The target is the cation transport regulator ChaB from Oscillatoriaceae, possibly a single domain of it.

Target sequence: MAVKLEDLSPEVREQLTDGSEQYFLAAFNSAYENGMDEESAMNVAWNSLGVNFEKGQDGKWHKKPEEPGIHYKAVTSGGN

Starting antibody Fv, with heavy (HC) and light (LC) chains each numbered sequentially: VH: QVQLQESGPGLVAPSQSLSITCTVSGFSLSRRKVNWVRQPPGKGLEWLGMIRANGGTSYNSALKSRLSISKDNSKSQVFLKMNSLHTDDTARYYCARQFFEILDYWGQGTTLTVSS VL: DIVLTQSPASLSASVGETVTITCRASGNIRGLLAWYQQKQGKSPQLLVYYADNLKDGVPSRFSGSGSGTQYSLKINSLQPDDFGSYYCQHMYSLPYTFGGGTKLEIK

Predicted structure:
Amino acid sequence: MAVKLEDLSPEVREQLTDGSEQYFLAAFNSAYENGMDEESAMNVAWNSLGVNFEKGQDGKWHKKPEEPGIHYKAVTSGGN
Amino acid sequence: QVQLQESGPGLVAPSQSLSITCTVSGFSLSRRKVNWVRQPPGKGLEWLGMIRANGGTSYNSALKSRLSISKDNSKSQVFLKMNSLHTDDTARYYCARQFFEILDYWGQGTTLTVSS
Amino acid sequence: DIVLTQSPASLSASVGETVTITCRASGNIRGLLAWYQQKQGKSPQLLVYYADNLKDGVPSRFSGSGSGTQYSLKINSLQPDDFGSYYCQHMYSLPYTFGGGTKLEIK
Repeated sequence: MAVKLEDLSPEVREQLTDGSEQYFLAAFNSAYENGMDEESAMNVAWNSLGVNFEKGQDGKWHKKPEEPGIHYKAVTSGGN
Repeated sequence: QVQLQESGPGLVAPSQSLSITCTVSGFSLSRRKVNWVRQPPGKGLEWLGMIRANGGTSYNSALKSRLSISKDNSKSQVFLKMNSLHTDDTARYYCARQFFEILDYWGQGTTLTVSS
Repeated sequence: DIVLTQSPASLSASVGETVTITCRASGNIRGLLAWYQQKQGKSPQLLVYYADNLKDGVPSRFSGSGSGTQYSLKINSLQPDDFGSYYCQHMYSLPYTFGGGTKLEIK
């Protein structure tokens, strides 16, 4: 049975923002359904966030900024 | 479907050793943690220790010199061993399944009496 | 070690009454608190986890609340089946500890 957000502790849930909770749960459930134990699946879930999210100074996972070199340099003001 | 059942000797003399077996069904010991908790007659609950899916253990520090928790995944059994028994060790002993930070299923418990 | 202090230690109430049991932690346990019901001669049964989540199958007249160091279990409209002992427990840090219990008796 797939683990839901409510099965995670409040401390885990409050760290997950900007849609990171969906990625966390997907990674956890995939690892767990493939035979990993709970702790190993948790480690996979946390590590999976590093692809698209970063942990801020507030202790929460936020979506990484868009690639700055091409996109943001082409739009310098007002047009973003 | 999830069940845990404790079995043990019932009566043991002081200074001897205890071995209690927790037999589980409906889940795999290779994927879940199991905790041990005891309750002296008419008293509250005391956590004794736990064994993780990978076999790692943690113990109540007051008792850890006398406690050992082990398991046999293929037999679906968790073992609690306690040395140097005192009359204060008289209690009902429970095993409980841990899911995240939750003890969601408990055995019926087995009573140990330590008496000469 | 985090100490959980339950109040009251015992309580008499009638069927249909509403009661509240409190659990105070000696340090912040961040909502990692469970409530158990234990009937005479039986094992503890999980009622509430993570302070305010009701385990599936538990009647909605039970509710948990609290945060930080202060937690409560409320039982609305007591039924005969609700009499027994209640324990809080934290799983924030090792060792996991239980409150001293509350014995709920029929008046």

All structures and changes in binding described here are predictions, not measurements.

## HC A53N + HC F100I + LC Y50F

HC A53 rests against target D37. HC F100, in CDR-H3, packs among target V3, D7, L8, F28, E38 and M42, and its backbone hydrogen-bonds to E38. LC Y50 lies along target L8, S9 and P10 and hydrogen-bonds to the D7 backbone. Computed binding goes down, so the starting design remains the incumbent. The mutant has no reliable pose, and the loss cannot be assigned to any one mutation.

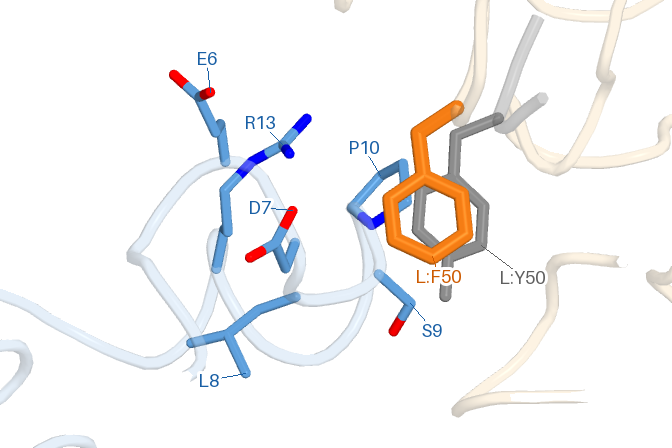
LC Y50F near target D7, L8, S9 and P10, with the old side chain gray, the new one orange and target residues blue. These views use one predicted model apiece and draw its polar contacts as dashes; the discussion ignores those that don't recur across predictions.

## LC R30V

LC R30, in CDR-L1, packs against target E11 and forms a salt bridge with it. Computed binding holds about level, and the mutation is not kept. Valine only grazes target P10 and E11, suggesting that the salt bridge contributes little.

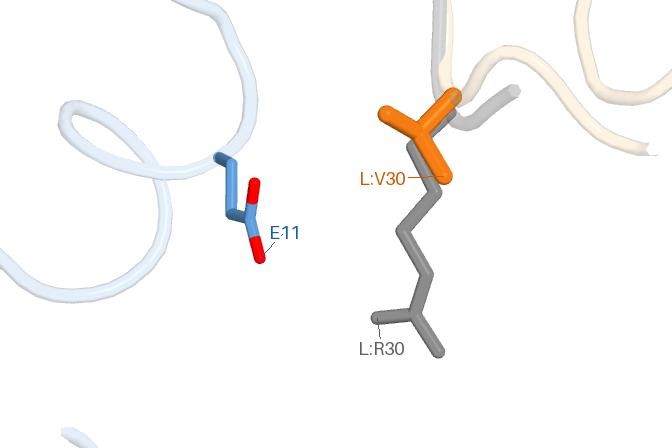
LC R30V beside target E11.

## LC R30Q + LC G31V + LC Y50F

LC R30 pairs with target E11, LC G31 brushes P10, and LC Y50 bonds to the D7 backbone. This mutant is predicted to bind more weakly and is dropped. Its placement is uncertain. Both Y50F mutants lack the tyrosine hydroxyl, a possible cause, but each carries other mutations too.

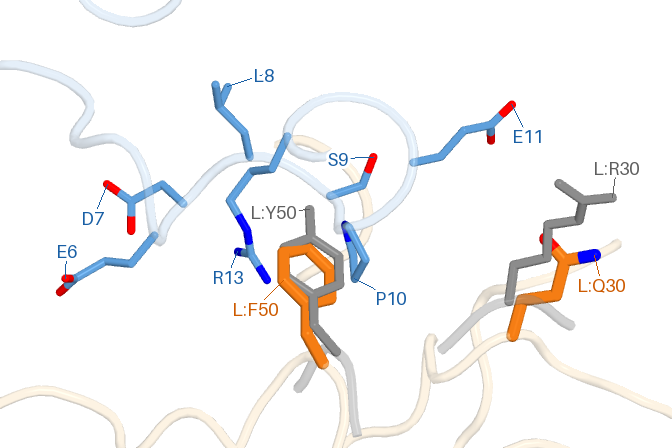
LC Y50F + LC R30Q with target D7 through E11.

## HC K33F + LC G31L + LC Y50R

HC K33, in CDR-H1, forms a salt bridge with target E39, while LC G31 and LC Y50 both meet target P10. The combination is computed to be unfavorable and is discarded. No dependable pose emerges; losing either the charge pair or the aromatic ring could be responsible.

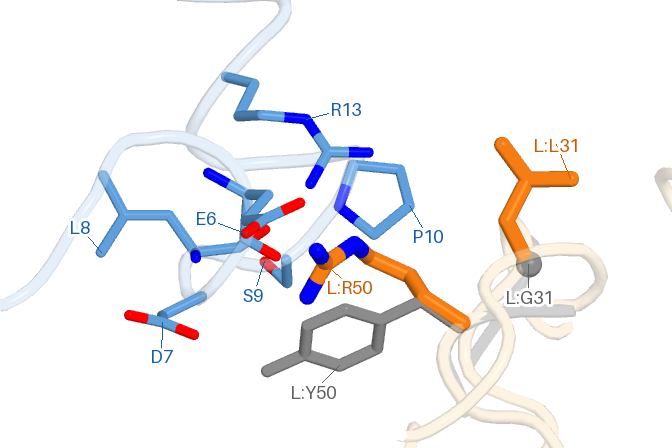
LC Y50R + LC G31L, overlaid on the incumbent's pose, near target D7 through P10.

## HC R32L + LC Y50H

HC R32 packs against and hydrogen-bonds to target Y32, and LC Y50 covers target L8 through P10. Predicted binding is essentially unchanged, and the incumbent stays. Leucine lightly touches target Y32 and E38. Histidine preserves the packing and bonds to the L8 backbone instead of D7, so another polar ring seems able to serve here. Elsewhere, HC F99 trades target D7 for M1, LC L32 gains packing on S9, and LC R30 loses its salt bridge. Opposing effects may cancel.

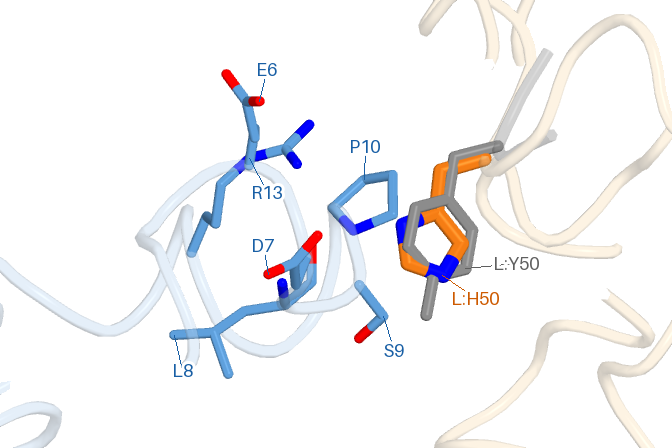
LC Y50H alongside target D7, L8, S9 and P10.

## HC N54Q + HC F100N + LC L32Y

HC N54 skims target D37, LC L32 skims S9 and P10, and HC F100 sits against the patch around F28 and M42. By the model, the mutant is less likely to bind, and it is set aside. It has no well-defined pose. A small polar asparagine plausibly suits this largely hydrophobic patch poorly, though it is not tested alone.

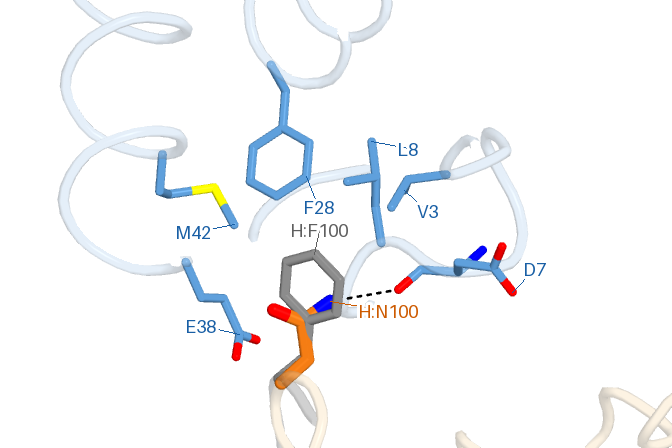
HC F100N among target V3, D7, L8, F28, E38 and M42.

## HC R31K + LC G31K

HC R31 packs on target Y32 and hydrogen-bonds to its backbone, while LC G31 has only glancing contact with P10. Computed binding goes up, making this mutant the incumbent. HC K31 retains both Y32 interactions, adds packing on target G35 and forms a backbone-to-backbone hydrogen bond with E38. LC K31 still just brushes P10. The new contacts point toward the HC mutation, but added positive charge near an acidic surface may also help, and the two are not separated.

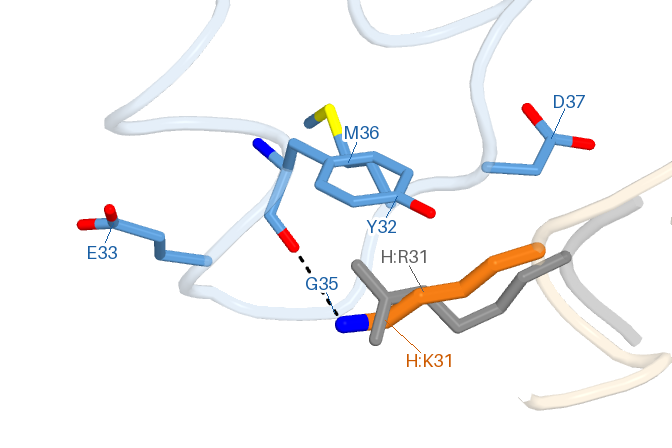
HC R31K near target Y32, G35 and D37.

## HC R52N

HC R52, in CDR-H2, makes marginal contact with target E39. The mutation is computed to be roughly neutral and is not adopted. Asparagine has no lasting target contact, and HC K31 loses its backbone bond to E38. Neither that bond nor the arginine appears essential.

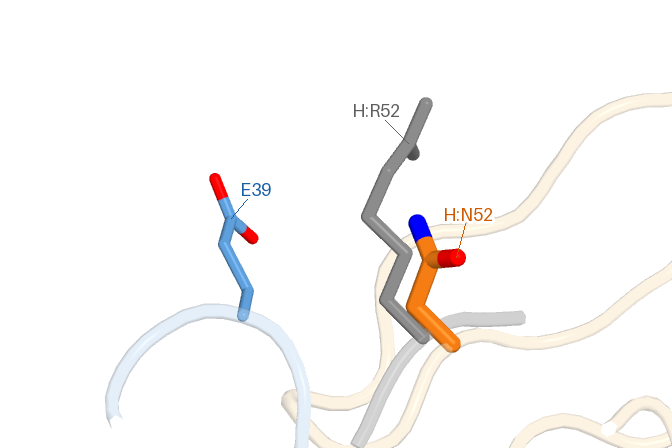
HC R52N with target E39.

## HC R32L

In the incumbent, HC R32 hydrogen-bonds to target Y32 and forms a salt bridge with E38. The mutant is predicted to bind much more tightly and becomes the incumbent. Leucine packs against the same residues. A compact nonpolar side chain may fit between them without the cost of stripping water from an arginine. The earlier mutant containing R32L showed no gain, but it also carried LC Y50H and lacked the two new lysines, so context seems to matter.

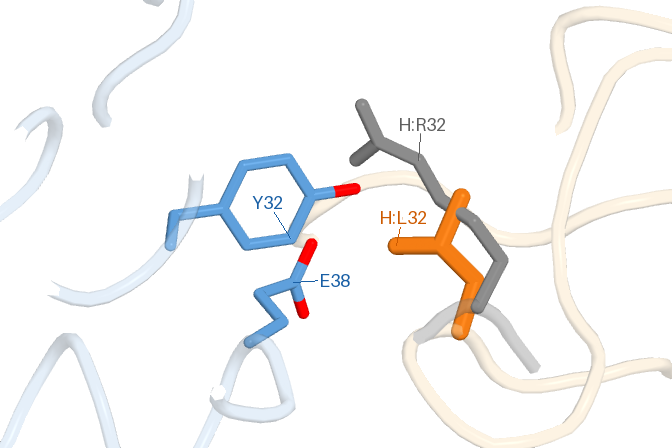
HC R32L beside target Y32 and E38.

## HC L32T + HC F99H + LC L32I

HC L32 packs on target Y32 and E38, HC F99 packs on V3 and D7, and LC L32 grazes S9 and P10. Computed binding stays about the same, and none of these mutations is retained. Threonine just reaches Y32, and isoleucine brushes S9 and E11. Histidine gives up V3 but keeps D7 and hydrogen-bonds to E38, which may offset the lost packing.

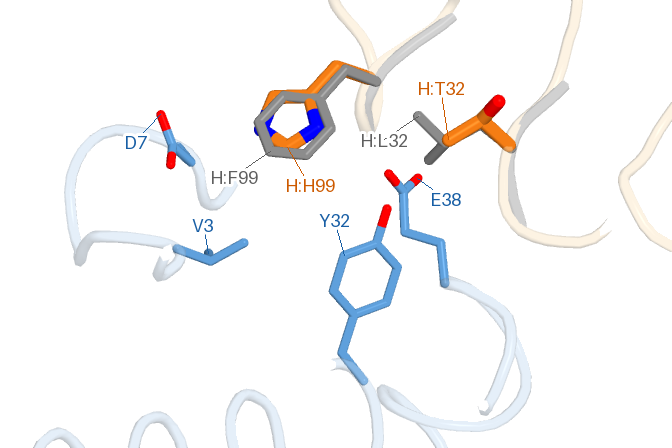
HC F99H + HC L32T with target V3, D7, Y32 and E38.

## LC S93E

LC S93, in CDR-L3, has no persistent contact with the target. The mutant is about as likely to bind as the incumbent, by the model, and does not replace it. Glutamate also stays clear of the target, which probably explains why the charge is tolerated.

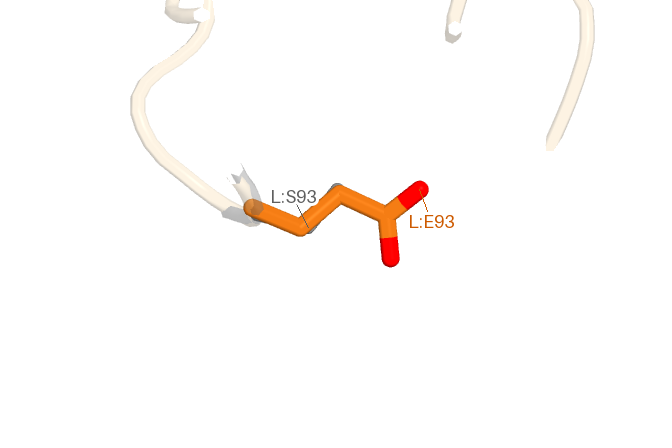
LC S93E, with no target residue near enough to show.

## HC K33A

HC K33 packs against target E39 and pairs with its charge. Computed binding goes down sharply, and the lysine stays. The mutant cannot be placed with confidence. Alanine offers neither the reach nor the charge, so the E39 interaction is probably an anchor.

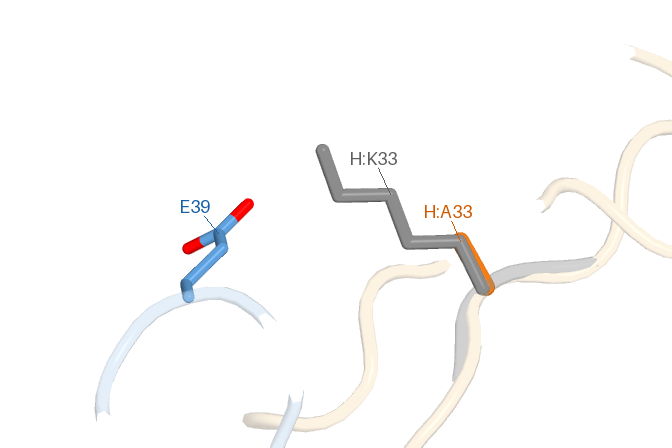
HC K33A, overlaid on the incumbent's pose, near target E39.

## HC L32T + HC K33F + LC Y92L

HC L32 lies against target Y32 and E38, HC K33 pairs with E39, and LC Y92 skims E11. The set is computed to be strongly unfavorable and is rejected. No reliable pose is found. Losing the lysine is the likeliest cause, since K33A alone has a similar effect and L32T was tolerated in another combination.

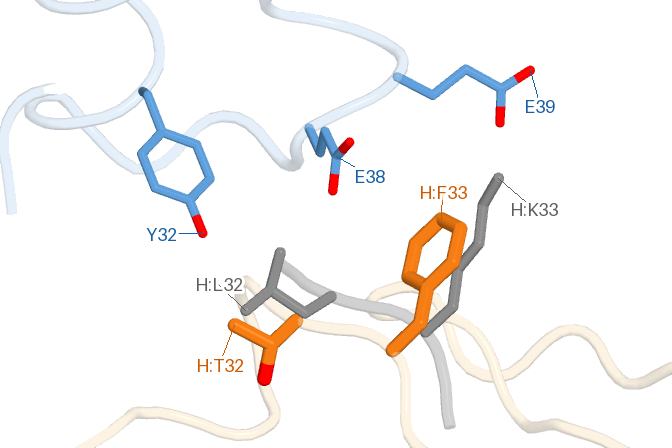
HC L32T + HC K33F near target Y32, E38 and E39.

## HC N54S

HC N54 makes no consistent target contact in the incumbent. Predicted binding hardly moves, and the mutation is left out. Serine makes none either, as expected for a position at the rim of the interface.

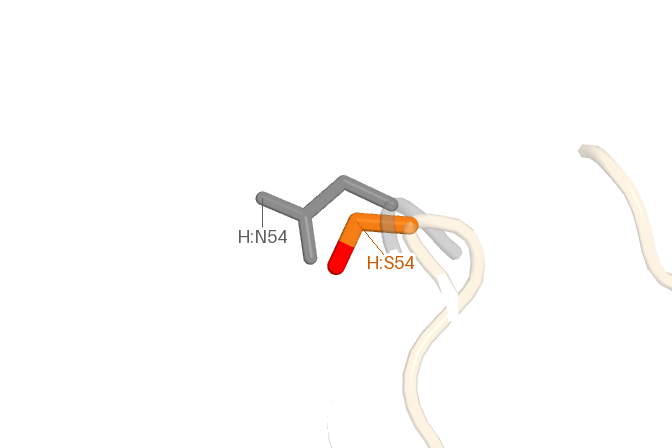
HC N54S, with no target residue in range.

## HC K31V + HC L32Y + HC F100N

HC K31 engages target Y32, D37 and E38, HC L32 packs on Y32 and E38, and HC F100 contacts the patch around F28. This mutant is predicted to bind far more weakly and is not kept. Its pose is unresolved. Three interface positions change together, so their contributions cannot be separated.

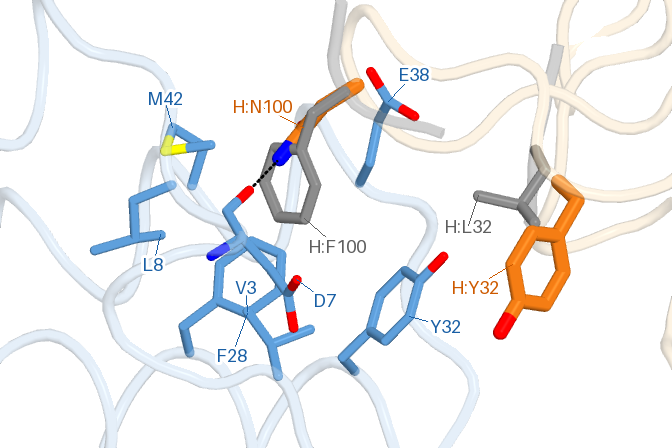
HC F100N + HC L32Y with target V3, L8, F28, Y32, E38 and M42.

## LC M91F

LC M91, in CDR-L3, has no steady contact with the target. Computed binding goes down, and the incumbent stands. Phenylalanine does not engage the target either, so the contacts leave this result unexplained.

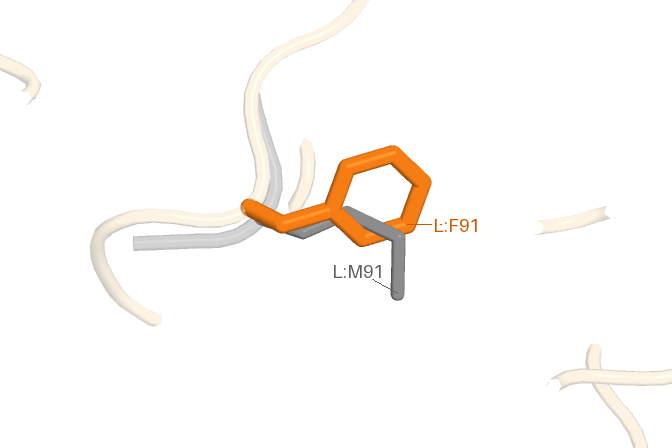
LC M91F, with no target residue close enough to draw.

## HC F100H

HC F100 spans target V3, D7, L8, F28, E38 and M42. By the model, the mutant is much less likely to bind, so phenylalanine stays. Histidine keeps F28, E38, M42 and the backbone bond, and adds a hydrogen bond to E38. However, it loses V3, D7 and L8, while HC F99 and LC Y50 also stop packing on D7. The smaller, more polar ring apparently cannot hold the target's N-terminal segment against the binder.

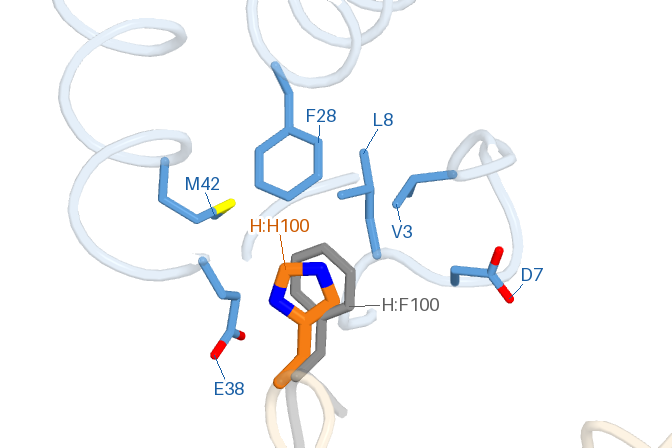
HC F100H among target V3, D7, L8, F28, E38 and M42.

## HC I102R + LC M91F + LC S93E

HC I102, in CDR-H3, only grazes target D7, and LC M91 and LC S93 make no steady target contact. The mutant is predicted to bind more tightly and becomes the incumbent. Arginine forms a salt bridge with D7 and a hydrogen bond to its backbone, and LC Y50 gains a bond to the target S9 backbone. The LC replacements remain out of contact. Since M91F alone was computed to be unfavorable and S93E neutral, arginine is the likely source of the gain, although it is never tested alone.

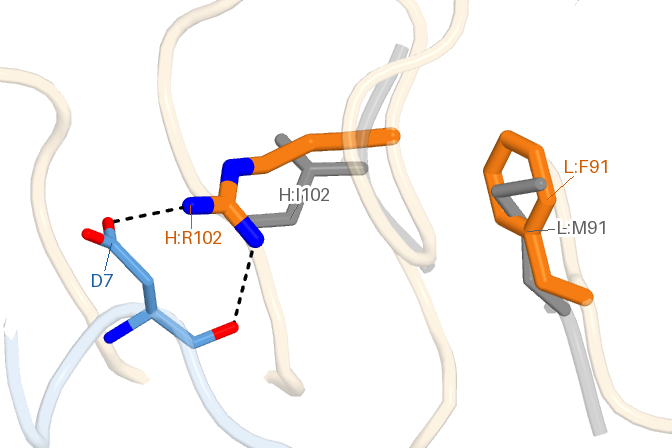
HC I102R + LC M91F with target D7.

## The best design and what ChaB wants

The best design carries HC R31K + HC R32L + HC I102R + LC G31K + LC M91F + LC S93E. It has a confidently modelled interface and is predicted to bind much more tightly than the start.

Final sequence: VH: QVQLQESGPGLVAPSQSLSITCTVSGFSLSKLKVNWVRQPPGKGLEWLGMIRANGGTSYNSALKSRLSISKDNSKSQVFLKMNSLHTDDTARYYCARQFFERLDYWGQGTTLTVSS VL: DIVLTQSPASLSASVGETVTITCRASGNIRKLLAWYQQKQGKSPQLLVYYADNLKDGVPSRFSGSGSGTQYSLKINSLQPDDFGSYYCQHFYELPYTFGGGTKLEIK

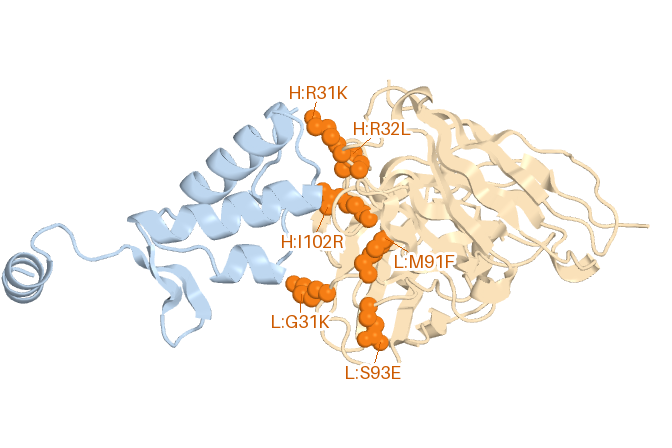
The final complex, with the target pale blue, the binder pale orange and side chains that differ from the start as orange spheres.

The predictions favor a large hydrophobic ring at HC 100, against target V3, L8, F28 and M42, with positive charges reaching nearby acids: lysine at HC 33 for E39 and probably arginine at HC 102 for D7. Beside target Y32 and E38, they favor leucine over arginine at HC 32, at least with lysine at HC 31 bonding to the target backbone. LC 50 appears to suit a ring that can both pack along target L8 through P10 and hydrogen-bond to the backbone.

The clearest things to avoid are removing the HC 33 lysine and putting a smaller or polar side chain at HC 100. LC M91F is also disfavored on its own, and LC D56 leaves a like charge near target E6, an untested liability. LC 30, LC 93, HC 52 and HC 54 tolerate the single mutations tried with little predicted effect.